# Nanobody mutations against a Sphingomonas STAS/SEC14 domain protein

An arginine stands out from an alanine-rich helix of the target, a STAS/SEC14 domain-containing protein from Sphingomonas. Around it lie acidic residues, a largely nonpolar patch and, farther along the site, an N-terminal strand. All structures here, and every gain, loss or lack of change, are estimated by computation rather than measured.

Target sequence: MHKLINHNQERIIEVQLTGLCSMEEFRIFTDELRAAIASFPPGDQQPATLYDFTDATIQTQEVVAAMKALAEHPAMIHRRVAMYTEGVLARRQALRISENRENMRVFKSRVEAIEWLKTV

Starting nanobody: QVQLQESGGGLVQAGGSLRLSCAASGSTSGIDVMGWYRQAPGKQRELVAHSTRAGSTLYADSVKGRFTISRDNAKNTVYLQMNSLKPEDTAVYYCNAVEFLGLFDYIRYWGQGTQVTVSS

Co-folded model of the target and the binder:
């Protein structure tokens, strides 16, 4: 399951993932994410994304590959993205998703992730 | 071409409730996202809430838990139930519709706005 929250002042889209994501759920999430990005006025910087993986289980290889492809999409590649999780295996999946992205980082806590997104 | 008509604004005491409605007319079959933005004096227009055609919802953090968006796809109408209103909610509320033309290419439509004033 997934849930999105707009932090208008910070220009951050928060995404909370719970449990195992199916490919059908991932497609719905992708549509929701583009709608959330579009909700911000055009400007010099696109909104950032904060992924909360706290309650996410280990995802399938198919979903990890799809998330990686989304992160590397030309329309997405310059967006700042932070992910946080405390799990070792979840952290390895997050690192794989972000491995070809310069503006994408994995953290152990929400506080660290938000602090990084707010840096200039 | 799409036209958006808002209704339901007005003056209300803090703690009170209002329900906004927005009906879309014209070439409405392509509308993917309907929602509400607001603009307070001296501030930028910001997302309040939106709903996708699939029924997914997105809220600003400042209104989550107090406002509820609903959408009637058959009537091309979106509603915003605003509960526990605060003086900080005082703004012009604009209905918005988005039609995606490609993955991240879109047309955006705006209503004329309706004033919501919350007195202390």
């Amino acid at each position: 399951m997934h849930k999105l929250i707009n932090h208008n002042q910070e220009r951050i889209i928060e995404v909370q993932l719970t449990g195992l994501c199916s490919m059908e759920e991932f497609r719905i999430f992708t549509d929701e994410l583009r709608a959330a990005i579009a909700s911000f006025p055009p400007g010099d910087q696109q909104p950032a994304t904060l992924y909360d993986f706290t309650d996410a289980t280990i995802q399938t290889q198919e979903v990890v590959a799809a998330m990686k492809a989304l992160a590397e999409h030309p329309a997405m590649i310059h967006r700042r993205v932070a992910m946080y999780t405390e799990g070792v295996l979840a952290r390895r999946q997050a690192l794989r998703i972000s491995e070809n992205r310069e503006n994408m980082r994995v953290f152990k806590s929400r506080v660290e992730a938000i602090e990084w997104l707010k840096t200039v | 071409q799409v036209q958006l008509q808002e209704s339901g604004g007005g003056l209300v005491q803090a703690g009170g409730s209002l329900r906004l409605s927005c009906a879309a007319s014209g070439s409405t079959s392509g509308i993917d996202v309907m929602g509400w933005y607001r603009q307070a004096p001296g501030k930028q227009r910001e997302l309040v809430a939106h709903s996708t055609r699939a029924g997914s919802t997105l809220y600003a953090d400042s209104v989550k838990g107090r406002f509820t968006i609903s959408r009637d796809n058959a009537k091309n109408t979106v509603y915003l139930q605003m509960n526990s209103l605060k003086p900080e909610d005082t703004a012009v509320y604009y209905c918005n519709a988005v039609e995606f033309l490609g993955l991240f290419d879109y047309i955006r439509y705006w209503g004329q706005g309706t004033q919501v004033t919350v007195s202390s």

Numbering is sequential along each chain and follows no antibody scheme. Mutations are always in the nanobody, and each mutant is built on and compared with the running best, initially the starting design.

## 1. G102P

Gly102 in CDR3 hydrogen-bonds through its backbone to target Arg34. Proline here is expected to reduce affinity greatly. No reliable complex emerges, possibly because the ring restricts a backbone that needs glycine's freedom.

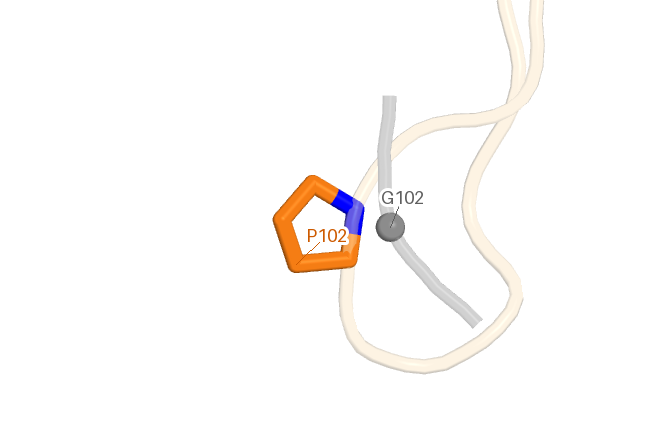
G102P, with no target residue near enough to draw; close-ups show old side chains in gray, new ones in orange and target residues in blue. Here and below, any dashes link polar atoms that lie close in one sampled model; the description keeps to bonds found in a majority of the models.

## 2. L58F

Leu58 in CDR2 lies against target Leu4, Ile5, Asn6 and Ala36. Predicted affinity is about unchanged with phenylalanine, and the mutation is not kept. The ring retains only Asn6, but new packing elsewhere, on target Ala35 and Leu70, may compensate.

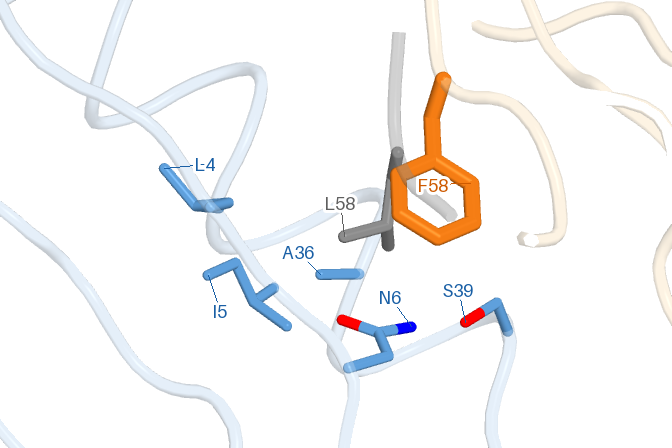
L58F with target Leu4, Ile5, Asn6, Ala36 and Ser39.

## 3. T52S

Thr52 in CDR2 only grazes target Ala35. The serine mutant is predicted to bind much more weakly. Ser52 brushes target Glu32, and binder Tyr37 loses its hydrogen bond to the target Ser39 backbone. The methyl group may help shape CDR2, but the local contacts do not explain so large a drop.

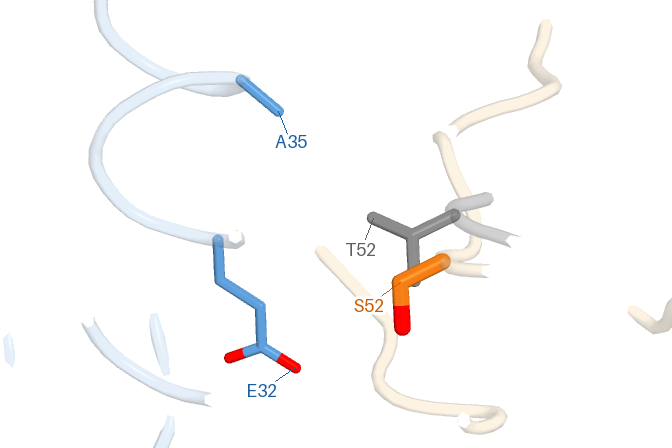
T52S with target Glu32 and Ala35.

## 4. G102W

Tryptophan replaces Gly102, whose backbone bonds to target Arg34. The calculation strongly disfavors it. Trp102 hardly reaches the arginine, and the hydrogen bond is gone. Together with the proline result, this suggests that the loop needs a small, flexible residue here.

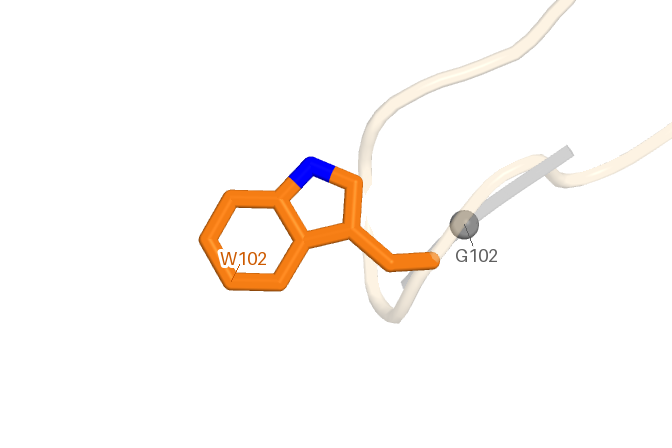
G102W, with no target residue within drawing range.

## 5. L103Y+R108I

In CDR3, Leu103 touches target His73 and makes a backbone hydrogen bond to target Arg34, while Arg108 bonds to the target Ala38 backbone. The double mutant is expected to be a weaker binder. Tyr103 adds hydrogen bonds to target Thr30 and Asp31, but the Ile108 side chain cannot donate one. That loss may outweigh the gains, though the two effects cannot be separated.

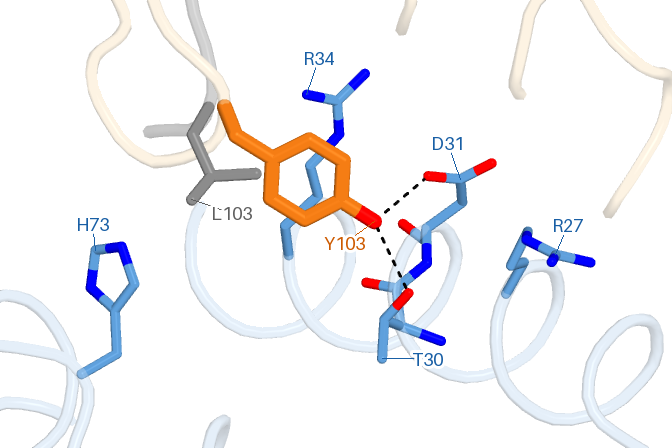
L103Y with target Arg27, Thr30, Asp31, Arg34 and His73.

## 6. L103E

Leu103, resting on target His73, becomes glutamate. Expected affinity stays about level, so leucine remains. Glu103 keeps the backbone bond to target Arg34 and hydrogen-bonds to His73, apparently an even trade of nonpolar for polar contact.

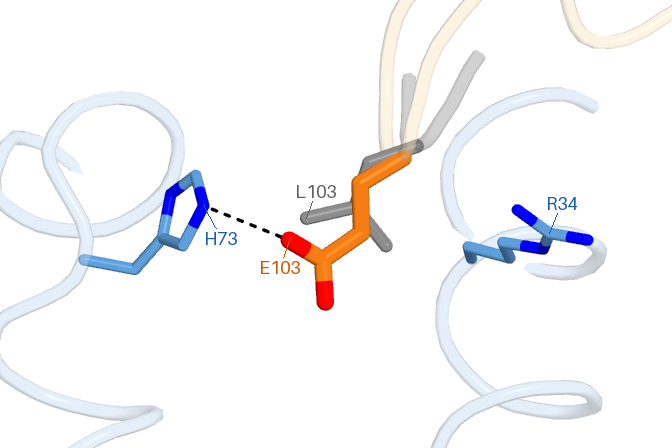
L103E with target Arg34 and His73.

## 7. R108K

Arg108 donates a hydrogen bond to the backbone of target Ala38. Lysine is expected to enhance affinity, and this mutant becomes the running best. Lys108 reaches the backbones of both target Ala38 and Phe40, perhaps because its compact charged tip suits the carbonyls at the helix end. Binder Phe104 also gains target Leu70, while some contacts with the target strand disappear.

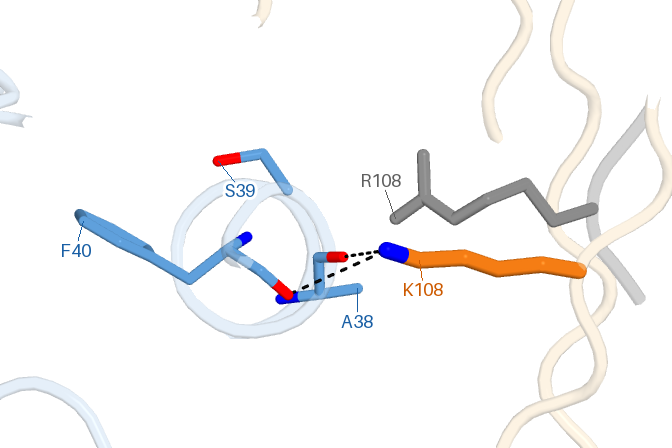
R108K with target Ala38, Ser39 and Phe40.

## 8. F100L+F104M

In CDR3, Phe100 covers target Arg34, Ala35 and Ala38, and Phe104 meets target Arg34, Leu70, His73, Ala75 and Met76. The pair is predicted to bind more weakly. Leu100 loses Ala38, Met104 sits against target Ile37, Gln46 and Ala75, and binder Leu103 loses its backbone bond to Arg34. Removing either ring could have unsettled the loop.

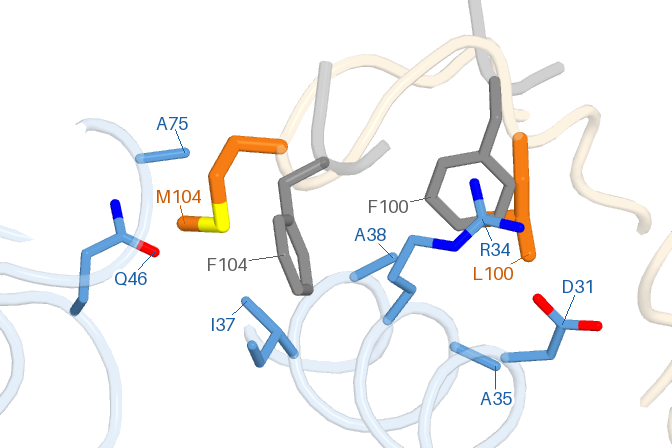
F100L+F104M with target residues including Arg34, Ala35, Ile37, Ala38, Gln46 and Ala75.

## 9. F100I

Phe100, spanning target Arg34, Ala35 and Ala38, changes to isoleucine. A much weaker binder is expected. The nanobody cannot be placed with confidence, which suggests that a branched aliphatic side chain is a poor substitute for a flat ring on this helix.

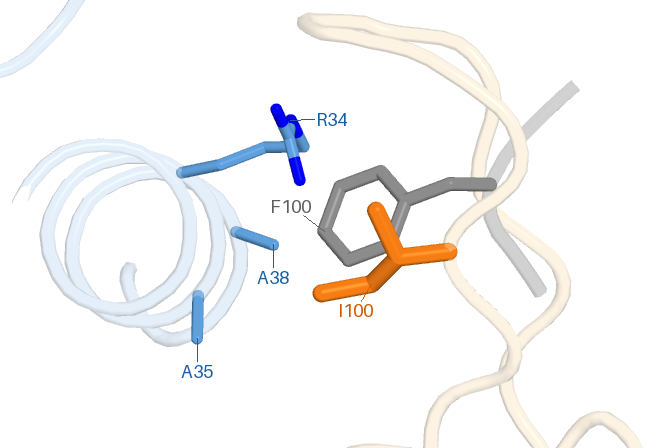
F100I with target Arg34, Ala35 and Ala38.

## 10. L58F+F104L

Leu58 now touches target Asn6 and Ala36, and Phe104 lies between target Arg34 and the patch around Met76. This mutant is predicted to bind more tightly, and both mutations are carried forward. Phe58 contacts only Asn6. Leu104 fits against target Arg34, Ile37, Ala75 and Met76, while binder Leu103 gains target Leu70, His73 and Met76.

The smaller residue at 104 may let both leucines settle onto the patch. L58F was neutral on the starting design, which is consistent with that reading, but F104L is not tested alone.

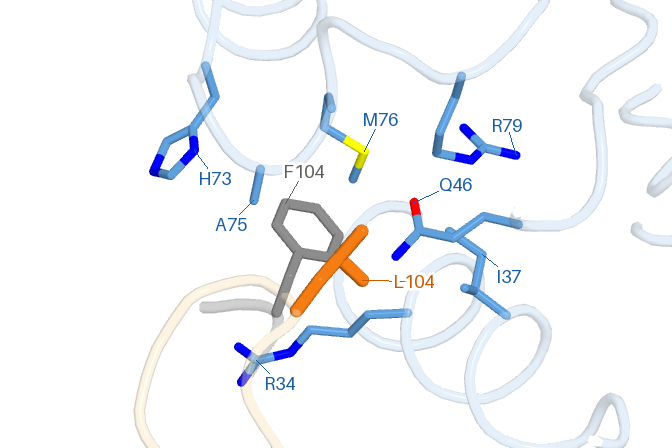
F104L with target residues including Arg34, Ile37, His73, Ala75 and Met76.

## 11. S56N

Ser56 in CDR2 touches target Glu32 and hydrogen-bonds to it. Asparagine is disfavored by the calculation. It keeps the contact without the bond, so the short hydroxyl probably has better geometry for this carboxylate.

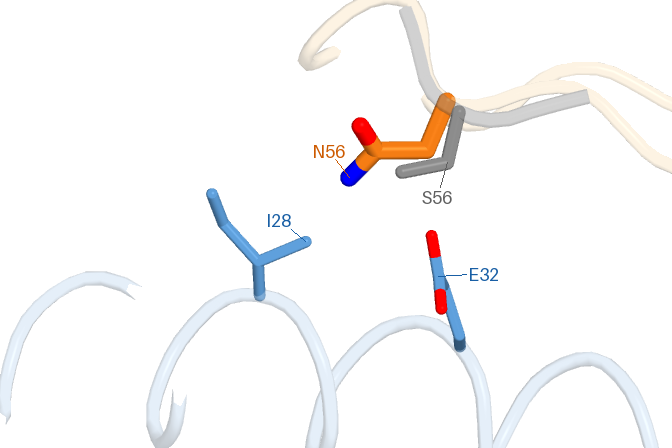
S56N with target Ile28 and Glu32.

## 12. L103H

Leu103 now lies on target Leu70, His73 and Met76, with its backbone bonded to target Arg34. Histidine is expected to reduce affinity. It touches target His73 and Ala75, and neither it nor binder Gly102 bonds to Arg34. Glutamate kept those bonds and was tolerated in an earlier background, so their loss may matter more than polarity itself.

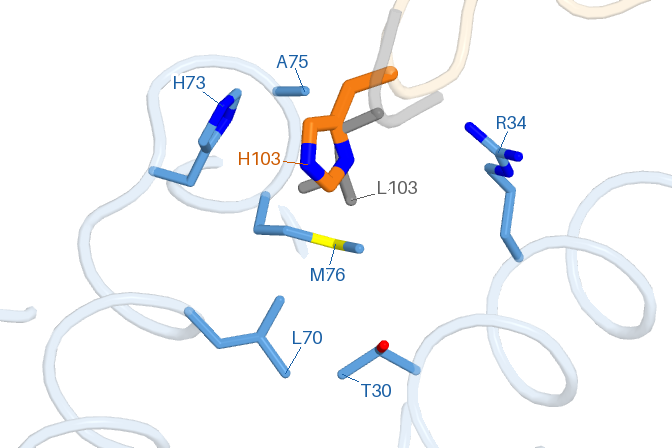
L103H with target Thr30, Arg34, Leu70, His73, Ala75 and Met76.

## 13. S56D+F100M

Ser56 bonds to target Glu32, and Phe100 rests on target Arg34 and Ala38. Far weaker binding is predicted for the pair. The nanobody docks differently, with Asp56 forming a salt bridge to target Arg11 and Met100 touching target His73. Repulsion from Glu32, loss of the ring, or both may drive the move.

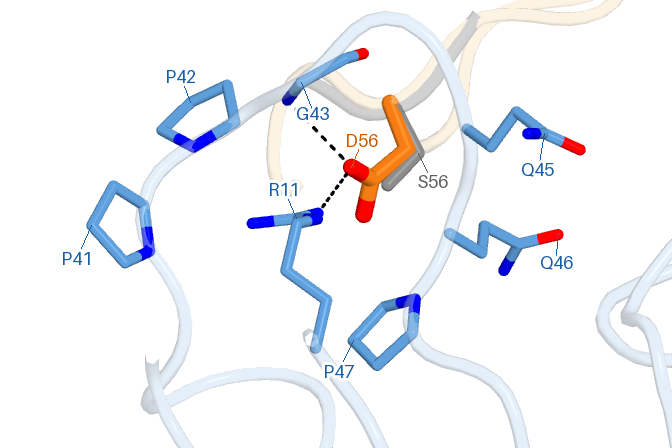
S56D, with the old binder laid onto the mutant's pose, near target Arg11, Gly43 and Gln46.

## 14. L104R

Leu104 nestles among target Arg34, Ile37, Ala75 and Met76. Arginine is expected to reduce affinity sharply. It keeps only Ala75, and binder Leu103 loses target Leu70. A long cation probably fits badly in a nonpolar patch bordered by another arginine.

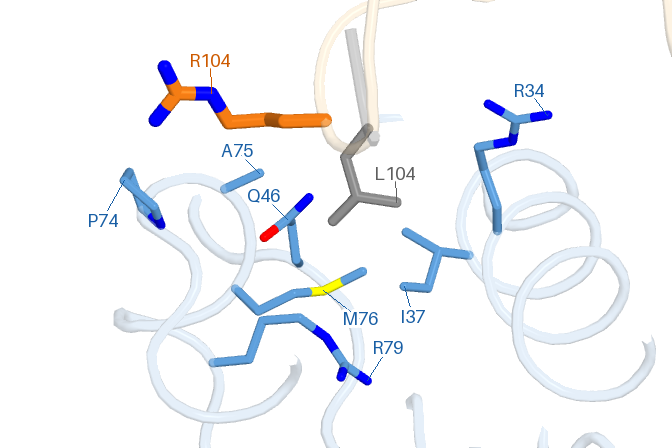
L104R with target residues including Arg34, Ile37, Ala75, Met76 and Arg79.

## 15. V33P

Val33 in CDR1 sits against target Ala35. The proline mutant is expected to be a weaker binder. That contact survives, but binder Asp32 comes close to the like charge of target Asp31, and binder Phe100 loses target Ala38. Proline may distort CDR1.

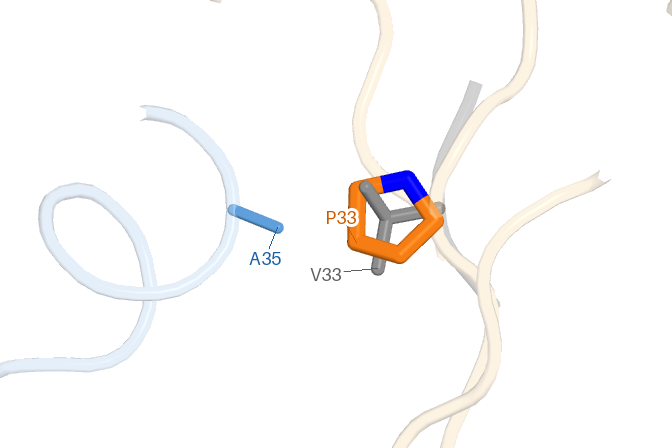
V33P with target Ala35.

## 16. F100W+K108V

Phe100 contacts target Arg34 and Ala38, and Lys108 both touches Ala38 and bonds to its backbone. The combination is heavily disfavored by the calculation. It yields no dependable pose to inspect; the larger ring and the missing amine are both plausible causes.

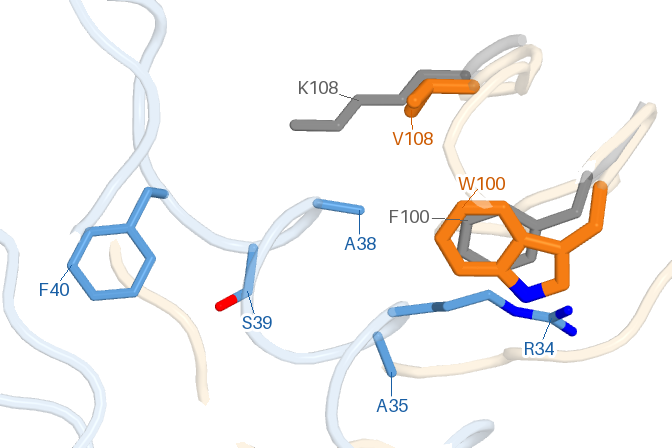
F100W+K108V with target Arg34, Ala35, Ala38, Ser39 and Phe40.

## 17. F100E+K108W

The same residues, Phe100 on target Arg34 and Ala38 and Lys108 at the helix end, become glutamate and tryptophan. This mutant is predicted to bind far more weakly. Its placement is again uncertain. It gives up both the ring at 100 and the cation at 108, and either loss might be responsible.

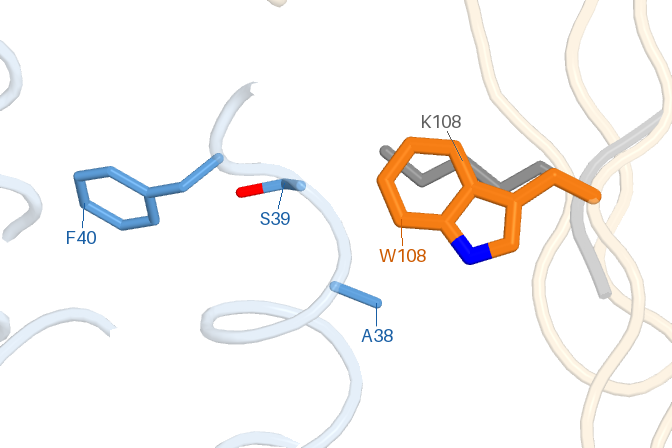
K108W, with the mutant laid onto the earlier design's pose, beside target Ala38, Ser39 and Phe40.

## 18. D32L

Asp32 in CDR1 has no persistent contact with the target. With leucine, the nanobody is expected to be a stronger binder and becomes the running best. Leu32 lies against target Asp31 and Arg34, and binder Leu103 adds packing on Arg34, although binder Phe100 loses target Ala38.

Leucine probably helps by covering the arginine's aliphatic stem and removing a negative charge near Asp31. Binder Asp32 forms a salt bridge with Arg34 in several earlier mutants, none of them favored by the calculation.

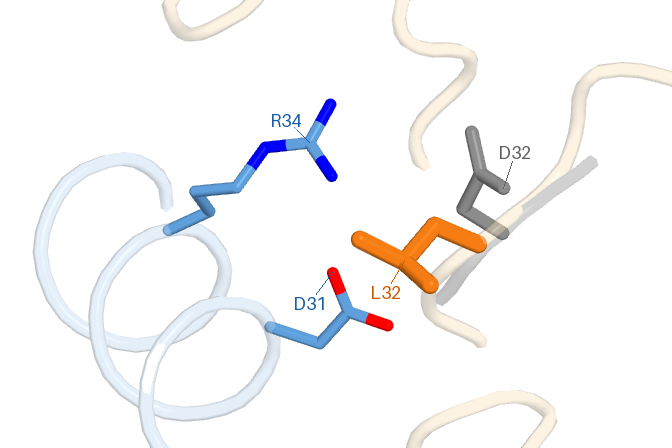
D32L with target Asp31 and Arg34.

## The resulting design

The overall best carries D32L+L58F+F104L+R108K. It is predicted to bind much more tightly than the start, through a confidently modelled interface.

Final sequence: QVQLQESGGGLVQAGGSLRLSCAASGSTSGILVMGWYRQAPGKQRELVAHSTRAGSTFYADSVKGRFTISRDNAKNTVYLQMNSLKPEDTAVYYCNAVEFLGLLDYIKYWGQGTQVTVSS

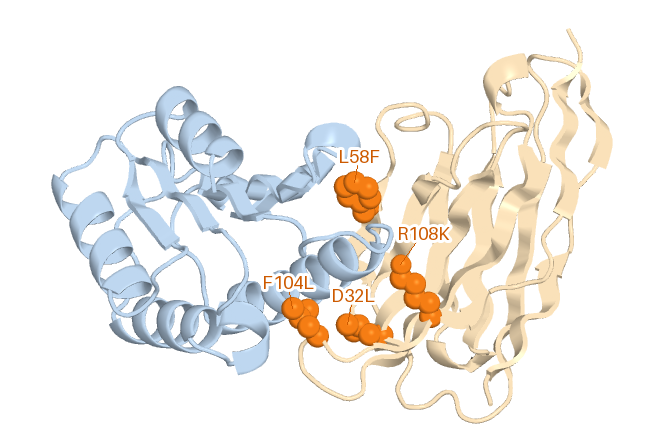
The whole final complex, with the target pale blue, the binder pale orange and side chains that differ from the start as orange spheres.

## What this target wants

The predictions favor surrounding target Arg34 with nonpolar side chains, from binder Leu32, Phe100, Leu103 and Leu104, while the backbone of binder Gly102 and Leu103 hydrogen-bonds to it. The CDR3 leucines also cover the target patch of Ile37, Leu70, His73, Ala75 and Met76. At the edges, the calculation prefers a small hydroxyl at binder position 56 for target Glu32 and lysine at 108 for the helix-end backbone. Binder position 58 accepts leucine or phenylalanine.

In the binder, the predictions argue against replacing Gly102 or Phe100, trimming Thr52 to serine, or placing proline at 33, histidine at 103 or arginine at 104. Nonpolar residues at 108 and aspartate at 56 are also disfavored, though they appear only alongside other mutations.